# Side-chain swaps in a minibinder for a C2H2-type domain-containing protein

The target is a C2H2-type domain-containing protein from Acidobacteriota.

Target sequence: MVGSQDRGERELAEAMRQGMRRRGEQAFGEYFDRHGRSCALGAAYDGMYLLPADPGKARPQQLDRLFECLEGTVRRCPHAGCRKKLALGVIIVHLNDDHRWTREQIVDWLVGPSVADATH

Starting binder sequence: MKSNKLLKEFLKEKEQFLEEFKELKESEDFEEEFDDFMYAFFRIMYRITKAILKSKDPEEIKFFIEELKRVRKLFLEMFEEREKRRKKKQ

Predicted complex (target, then binder):
């Protein structure tokens, strides 16, 4: 059975993908810029905010799970040579703004080989 | 030391966010003004996140983490208020 952290990171990655479909260009220095671009975490909020398939069930609970994942999960920055270890939401902004990772790279990191079967 | 520049900038954003929260809560045009509140939320959340990244003081970081949680709760309250208002309209 997959733990709640893995589910949270997968939901976060899916929200980012949805937000990236909505806003095709990446922003830096802010969640959303005046040109309609979004940073990686802005894309996640955009996707989560706009996933109302079941609005009576989804929006508050999805946001609560999003915040739990972003604030409750501590991760080491995956950028080579970086030693930061902070809450996931802070690391995502750090990757976006300071290391200039693409939103696609951040999604891939969230769902990538952290699974034990990455050797297959 | 300019130790309070991060705090001063945050307090300005917090005041603006709290004003948007109050205005939205009492608004006759709730659905239309919700977007303004949402962007105020994103601005303050971004400010808090950058403060955490820039800070070298564990107590300052702890303060900003607690402020992030507080701002999050206010945001979620307005989502709940939005759902209440949508049910009344239907």
């Amino acid at each position: 059975m997959v733990g709640s952290q893995d589910r949270g990171e997968r939901e976060l990655a899916e929200a980012m993908r949805q937000g990236m479909r909505r806003r095709g260009e990446q922003a830096f220095g802010e969640y959303f810029d005046r040109h309609g671009r979004s940073c990686a975490l802005g894309a996640a909020y955009d996707g989560m905010y706009l996933l109302p398939a079941d609005p009576g069930k989804a929006r508050p609970q999805q946001l609560d799970r999003l915040f739990e994942c972003l604030e409750g999960t501590v991760r080491r920055c995956p950028h080579a040579g970086c030693r930061k270890k902070l809450a996931l939401g802070v690391i995502i902004v750090h990757l976006n703004d300071d290391h200039r990772w693409t939103r696609e790279q951040i999604v891939d990191w969230l769902v990538g080989p952290s699974v034990a079967d990455a050797t297959h | 030391m300019k130790s309070n520049k991060l705090l001063k900038e945050f307090l300005k954003e917090k005041e603006q966010f709290l004003e948007e929260f109050k205005e939205l809560k009492e608004s006759e045009d709730f659905e239309e003004e919700f977007d303004d509140f949402m962007y105020a939320f994103f601005r303050i959340m971004y400010r808090i996140t950058k403060a955490i990244l820039k800070s070298k003081d564990p107590e300052e970081i702890k303060f900003f983490i607690e402020e992030l949680k507080r701002v999050r709760k206010l945001f979620l309250e307005m989502f709940e208020e939005r759902e209440k208002r949508r049910k009344k309209k239907q």

All structures and binding effects described here are computed predictions, not laboratory measurements.

## Mutant 1: Tyr46Val + Arg72Met + Phe79Leu

Do these swaps weaken or strengthen the starting binder's association with the target?

Result: They are predicted to weaken it greatly, so the starting design remains the current lead.

Tyr46, in the binder's second helix, lies along the target's Gly29–Tyr31 loop and Val93, hydrogen bonding to the Gly29 backbone and Asp97. In the third helix, Arg72 forms a salt bridge with target Glu71, and Phe79 rests against target Arg59 and Leu63. The swaps remove a hydroxyl, a charge and aromatic surface together. The mutant cannot be placed reliably on the target, so its contacts are unknown and no single swap can be blamed.

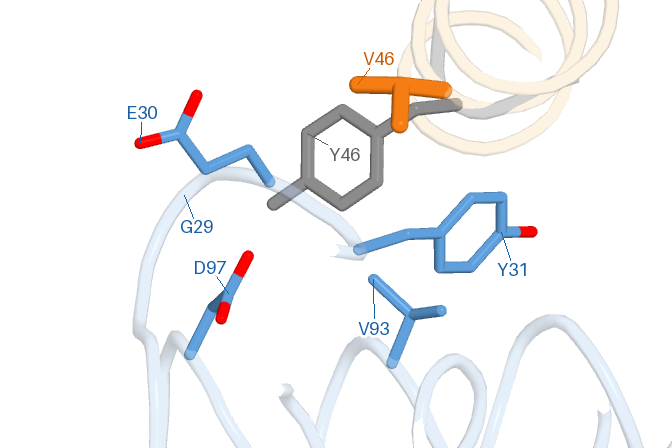
Tyr46Val overlaid on the earlier design's pose, with the old side chain in gray, the new one in orange, and target Gly29, Glu30, Tyr31, Val93 and Asp97 in blue. Only one of the repeated predictions is pictured each time, with dashes for its possible hydrogen bonds; the text counts only contacts that most of the models share.

## Mutant 2: Leu53Phe + Leu76His + Phe79Trp

Does this combination compromise recognition of the target?

Result: Yes, predicted recognition suffers badly, and the lead is unchanged.

Binder Leu53, in the second helix, sits against target Lys84, Val90 and His94. Phenylalanine keeps these partners and adds Leu86. In the third helix, Leu76 covers target Leu63 and Phe67, which the more polar histidine only grazes. Trp79 leaves target Arg59 and Leu63 for Tyr49. Poorer coverage of the hydrophobic Leu63–Phe67 patch may contribute, though the three effects cannot be separated here.

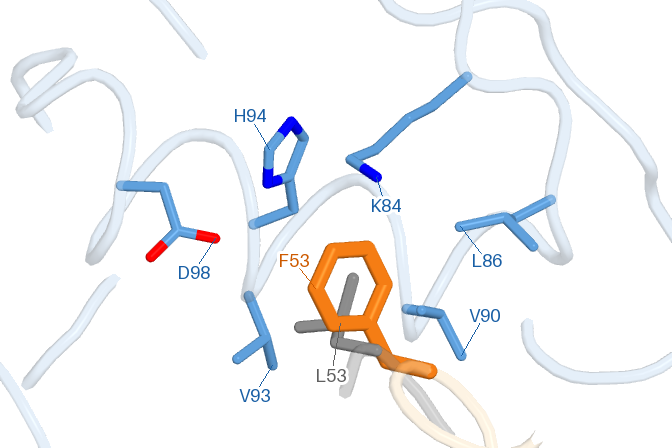
Leu53Phe with target Lys84, Leu86, Val90, Val93, His94 and Asp98.

## Mutant 3: Leu53Phe

Imagine a binder that differs from the current lead only by Leu53Phe. How would its affinity compare?

Result: Its predicted affinity is far lower, and the swap is discarded.

Phe53 retains target Lys84, Val90 and His94, and its backbone gains a hydrogen bond to Lys84. These contacts do not explain the loss, although a rigid ring may fit this site poorly. The swap is damaging enough alone that the previous mutant says little about its other two swaps.

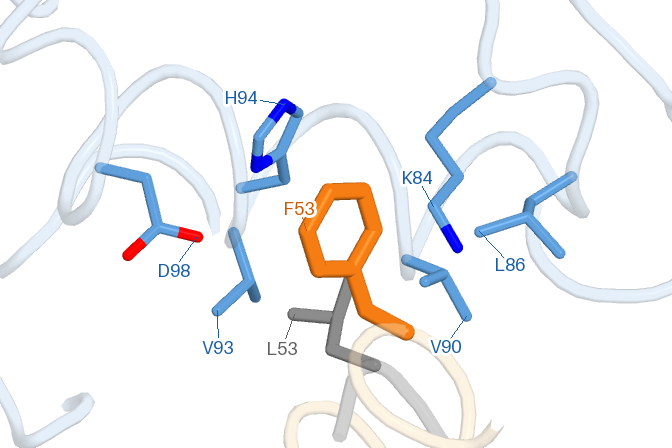
Leu53Phe beside target Lys84, Leu86, Val90, Val93, His94 and Asp98.

## Mutant 4: Phe42Trp

Does Phe42Trp strengthen or weaken the association?

Result: The association is predicted to weaken, so the lead stands.

Binder Phe42, in the second helix, nestles among target Tyr31, Phe32 and Tyr45. Tryptophan keeps only Phe32, and the binder's Tyr39 also loses its contact with that residue. The larger ring system seems unable to settle into this aromatic cluster.

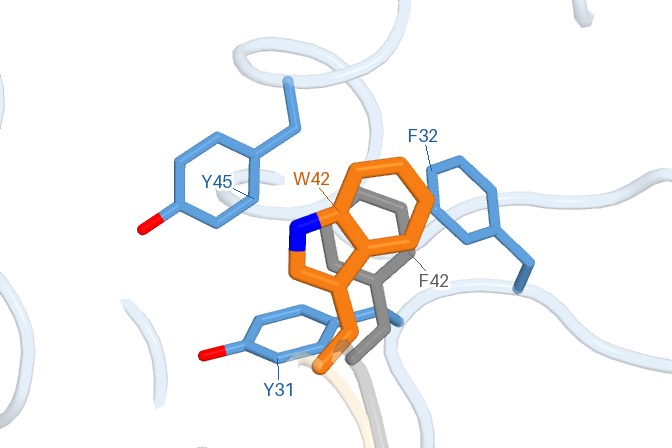
Phe42Trp with target Tyr31, Phe32 and Tyr45.

## Mutant 5: Leu68Ala + Phe75His + Glu83Asp

Do these third-helix swaps compromise recognition?

Result: Yes, recognition is predicted to decline, and none is kept.

Binder Leu68 touches target Glu71, which alanine no longer reaches. His75 still meets target Phe67, but offers a smaller, more polar ring than Phe75. Position 83 stays peripheral, brushing target Ala58 and Pro60 instead of Pro55 and Gly56. Reduced hydrophobic contact is a plausible cause, though no swap is isolated.

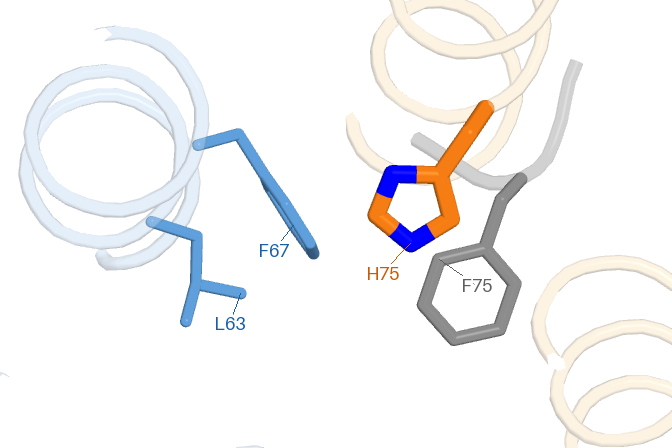
Phe75His with target Leu63 and Phe67.

## Mutant 6: Phe42Leu

How would affinity compare if the lead carried only Phe42Leu?

Result: Predicted affinity is lower, and the lead keeps its phenylalanine.

Leucine touches the same target residues, Tyr31, Phe32 and Tyr45, so no lost partner accounts for the drop. A smaller side chain without a ring may simply fill the cluster less well in this setting.

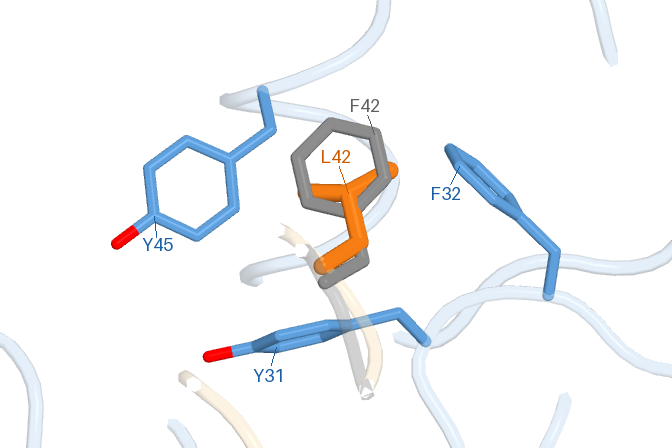
Phe42Leu with target Tyr31, Phe32 and Tyr45.

## Mutant 7: Arg86Leu

Does Arg86Leu weaken or strengthen the association?

Result: Neither, as predicted binding is about the same. The lead keeps its arginine.

Position 86 lies toward the end of the binder's third helix, where neither side chain makes a lasting contact with the target. Trading charge for hydrophobic surface probably matters little when neither has a partner.

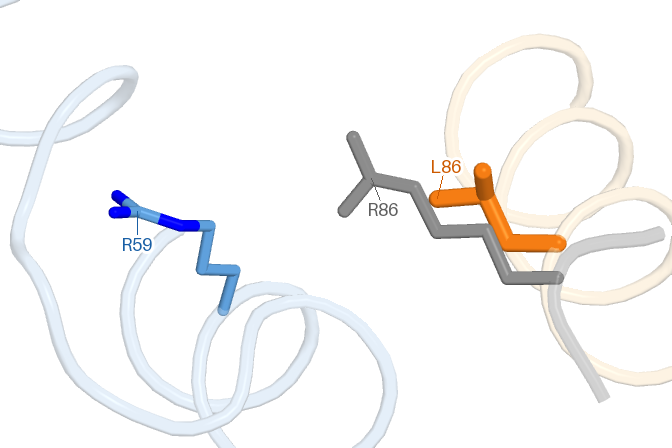
Arg86Leu with target Arg59.

## Mutant 8: Phe42Leu + Met45Lys + Leu53Ile

Does this set of second-helix swaps compromise recognition?

Result: Yes, predicted recognition is poorer, and the set is dropped.

Binder Met45 only skims target Tyr31 and Tyr45, whereas lysine lies against Tyr45 and forms a salt bridge with Glu71. Leu42 loses target Phe32, and Ile53 trades target Lys84 for Val93. Binder Tyr46 adds a hydrogen bond to the target's Glu30 backbone. The new polar contacts bring no net gain, perhaps because Phe42Leu already carries a cost.

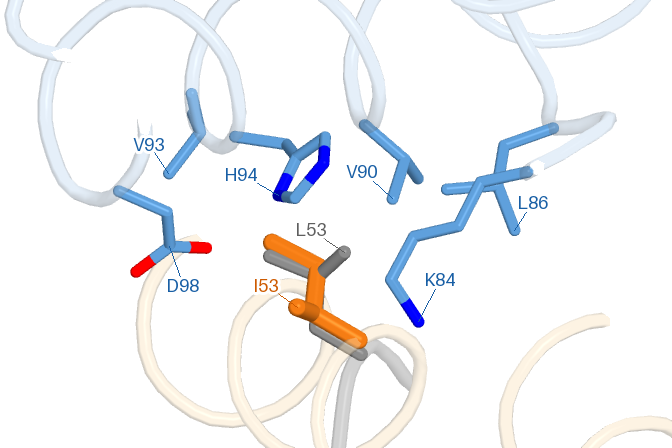
Leu53Ile with target Lys84, Leu86, Val90, Val93, His94 and Asp98.

## Mutant 9: Phe42Met

Suppose the only change is Phe42Met. How would affinity compare with the lead's?

Result: It is predicted to be lower, so the swap is set aside.

Flexible methionine reaches target Tyr31, Phe32 and Tyr45, just as phenylalanine does. With tryptophan and leucine also falling short, the inference is that this cluster prefers phenylalanine's size and flat shape when the rest of the starting binder is unchanged.

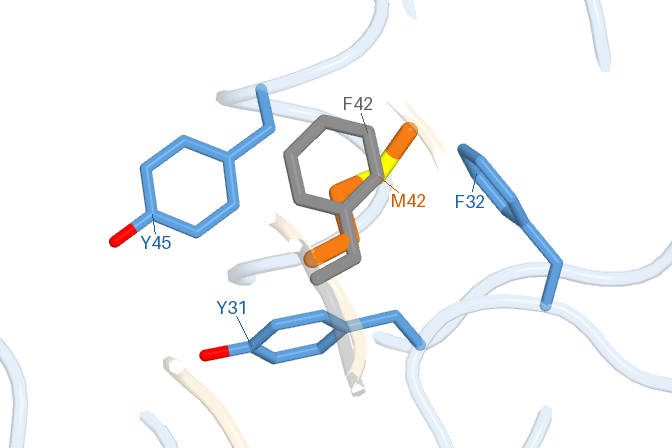
Phe42Met with target Tyr31, Phe32 and Tyr45.

## Mutant 10: Leu53Lys + Glu83Arg + Arg86Ile

Do these swaps strengthen or weaken the association?

Result: They weaken the predicted association sharply, and the lead stays.

Lys53 keeps target Val90 and His94, loses Lys84 and forms a salt bridge with Asp98. Meanwhile, binder Lys50 loses its salt bridge with target Asp97. Arg83 merely grazes target Ala58, and Ile86 finds no stable partner. Placing a charge against hydrophobic Val90 while only exchanging salt bridges may be costly, but the other swaps could contribute.

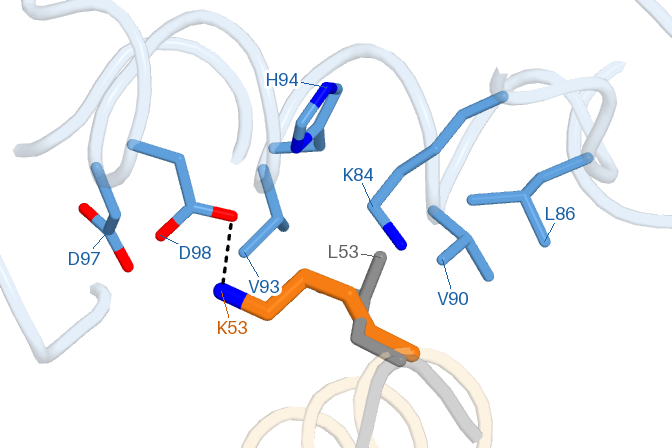
Leu53Lys with target Lys84, Leu86, Val90, Val93, His94, Asp97 and Asp98.

## Mutant 11: Leu76Phe

Does Leu76Phe compromise recognition of the target?

Result: Yes, modelled recognition worsens, and leucine stays.

In the binder's third helix, Phe76 preserves leucine's contacts with target Leu63 and Phe67 and extends to Asp64. The contacts give no clear reason for the decline. The ring may be too bulky to lie comfortably against this target helix.

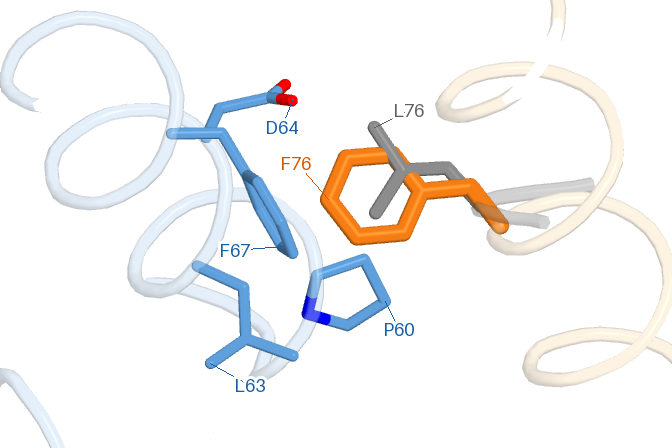
Leu76Phe with target Pro60, Leu63, Asp64 and Phe67.

## Mutant 12: Thr49His

Picture the lead with Thr49His alone. How would its affinity compare?

Result: Its computed affinity is lower, so the lead is retained.

Binder Thr49, in the second helix, sits against target Val90 and Val93. Histidine keeps both and adds a hydrogen bond to target Tyr31, so the contacts alone would suggest a gain. Fitting a larger polar ring beside the valines may cost more than the bond returns.

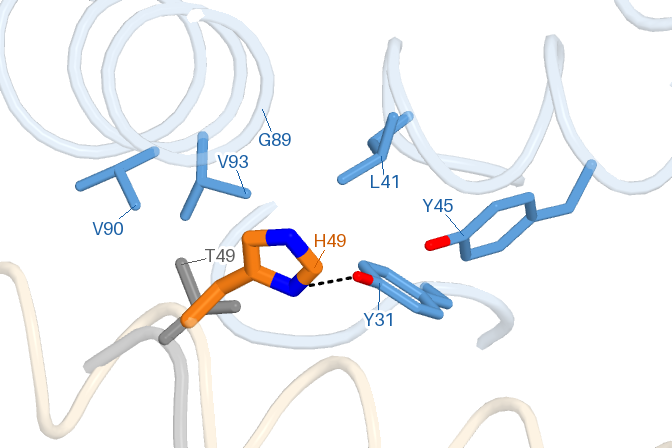
Thr49His with target Tyr31, Leu41, Tyr45, Gly89, Val90 and Val93.

## Mutant 13: Phe42Leu + Leu53Ile + Glu83Asn

Does this combination weaken or strengthen the association?

Result: It is predicted to weaken it, and nothing is carried forward.

Leu42 touches target Tyr31 and Tyr45 but misses Phe32. Ile53 keeps target Val90 and His94, while a backbone hydrogen bond replaces leucine's packing against Lys84. Asn83 only brushes target Ala58. Phe42Leu could account for the decline, leaving isoleucine's own effect unresolved.

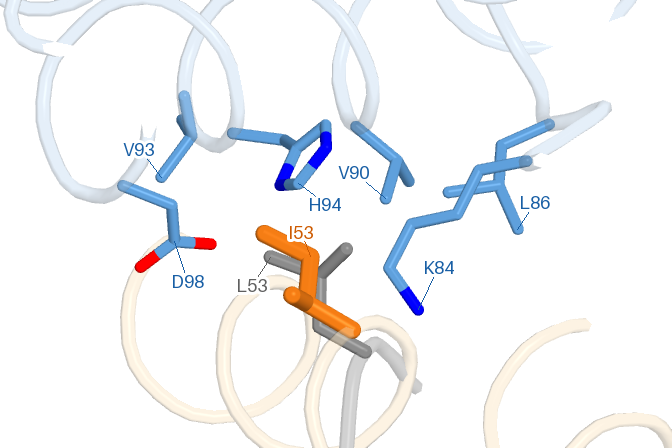
Leu53Ile beside target Lys84, Leu86, Val90, Val93, His94 and Asp98.

## Mutant 14: Glu80Arg

Does Glu80Arg compromise recognition?

Result: No, predicted recognition improves, and this mutant becomes the current lead.

Glu80, in the binder's third helix, has no persistent target partner. Arginine lies against target Pro60 and forms a salt bridge with Asp64. Replacing a negative charge near that aspartate with a long, positive side chain probably explains the gain, which comes despite binder Tyr39 losing target Phe32.

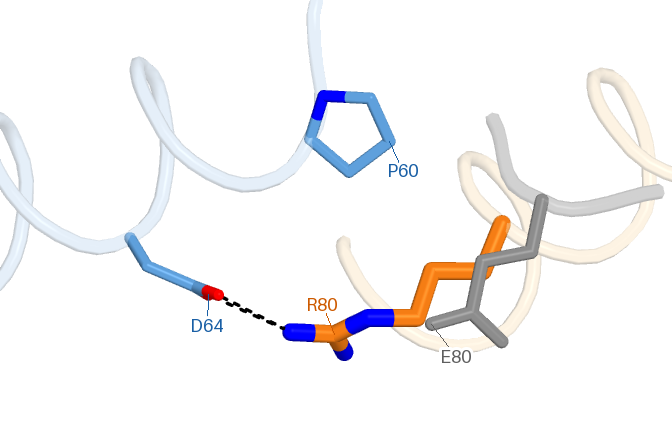
Glu80Arg with target Pro60 and Asp64.

## Mutant 15: Leu76Phe

If Leu76Phe is added to the current lead, how does affinity compare?

Result: Predicted affinity is far lower, and the lead keeps Leu76.

Phe76 again adds target Asp64 to Leu63 and Phe67, while binder Met38 loses the contact it has in this lead with target Pro52. The ring now adjoins Arg80's salt-bridge partner, so crowding might explain the steeper penalty. Leucine is preferred in both backgrounds.

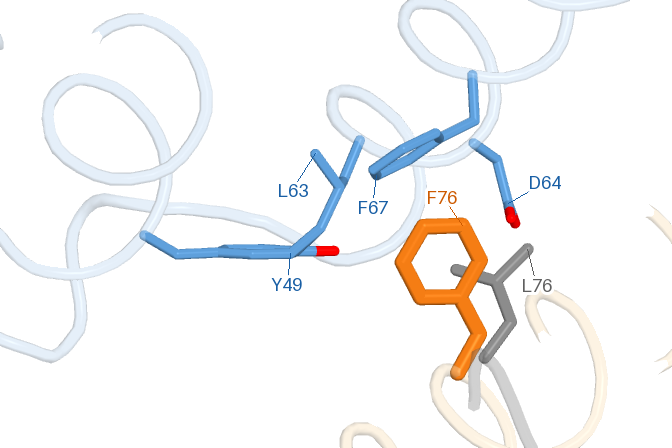
Leu76Phe with target Tyr49, Leu63, Asp64 and Phe67.

## Mutant 16: Leu68Asn + Phe79Ile + Arg80Tyr

Do these swaps strengthen or weaken the association?

Result: The predicted association weakens, and the Glu80Arg lead stands.

Asn68 hydrogen bonds to target Glu71, which leucine simply touches. In the lead, Phe79 spans target Leu50, Ala58, Pro60 and Leu63, but isoleucine keeps only Leu63 and picks up Tyr49. Tyr80 retains target Pro60 without the Asp64 salt bridge.

Elsewhere, binder Tyr39 gains target Phe32 and a hydrogen bond to Arg23, and binder Met45 gains target Tyr45. Binder Met38 and Phe41 lose target Pro52 and Phe67, respectively. The losses at positions 79 and 80 are plausible causes, though neither is isolated.

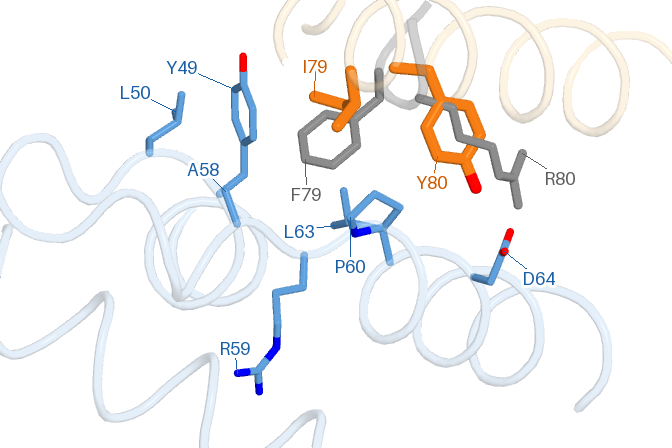
Phe79Ile + Arg80Tyr with target Tyr49, Leu50, Ala58, Arg59, Pro60, Leu63 and Asp64.

## Mutant 17: Phe42Leu + Met45Asp + Leu53Ile

Does this combination compromise recognition?

Result: No, recognition is predicted to improve, and all three swaps join Glu80Arg in the lead.

Where binder Met45 only grazes target Tyr31, aspartate lies against it and hydrogen bonds to both Tyr31 and Tyr45. A carboxylate is a natural acceptor for tyrosine hydroxyls. Leu42 keeps target Tyr31, Phe32 and Tyr45 but gives up Leu51, which Phe42 reaches in the previous lead. Ile53 contacts target Val90, Val93 and His94, with a backbone hydrogen bond to Lys84.

Binder Phe41, Phe75 and Leu76 gain target Tyr45, Leu63 and Asp64, respectively, while binder Leu68 loses target Glu71. Because Phe42Leu + Leu53Ile fares poorly in earlier combinations, Asp45 is an appealing explanation. Those mutants also lack Arg80, however, so the credit belongs to the combination.

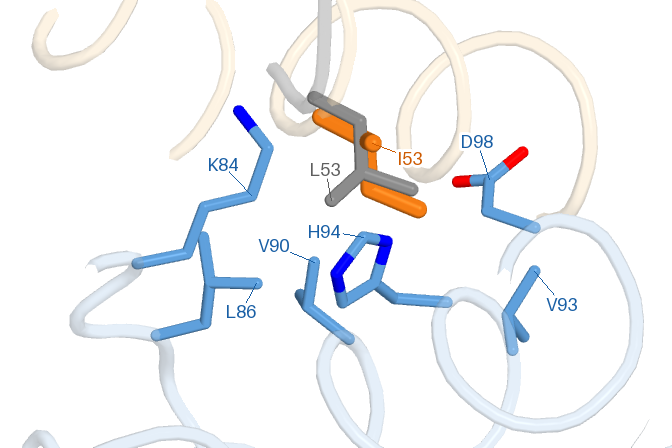
Leu53Ile and target residues Lys84, Leu86, Val90, Val93, His94 and Asp98.

## What the predictions favor

The best design overall carries Phe42Leu + Met45Asp + Leu53Ile + Glu80Arg. It is predicted to bind far better than the starting design, with a confidently modelled interface.

Final binder sequence: MKSNKLLKEFLKEKEQFLEEFKELKESEDFEEEFDDFMYAFLRIDYRITKAIIKSKDPEEIKFFIEELKRVRKLFLEMFREREKRRKKKQ

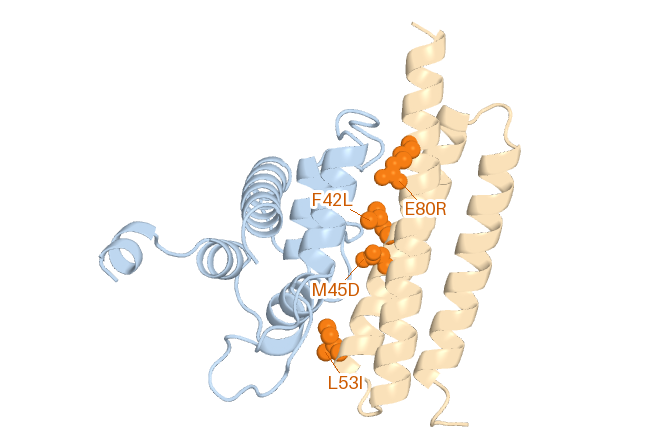
The whole final complex, with the target in pale blue, the binder in pale orange and the side chains that differ from the start as orange spheres.

On the binder's second helix, the predictions favor a hydrophobic residue at position 42 within the target's Tyr31–Phe32–Tyr45 cluster. Phenylalanine does best among single swaps, while leucine works alongside Asp45, Ile53 and Arg80. Binder Asp45 pairs with the target's tyrosine hydroxyls, and compact Thr49 with leucine or isoleucine at 53 suits target Val90, Val93 and His94. The best design also retains Tyr46, bridging target Gly29 and Asp97, and Lys50, facing target Asp97 and Asp98, though neither is tested alone.

On the third helix, the predictions favor hydrophobic Phe75, Leu76 and Phe79 over the target's Leu63–Phe67 patch and adjoining loop. Positive charges flank them, with binder Arg72 meeting target Glu71 and Arg80 meeting target Asp64. Of these, only Leu76 and Arg80 are supported by single swaps.

The predictions argue against tryptophan or methionine at 42, histidine at 49, phenylalanine at 53 or 76 and, less certainly, lysine at 53. Added bulk or an extra contact is no guarantee of a gain here. The favored design keeps closely fitting hydrophobic side chains and places charged ones where the target offers a complementary partner.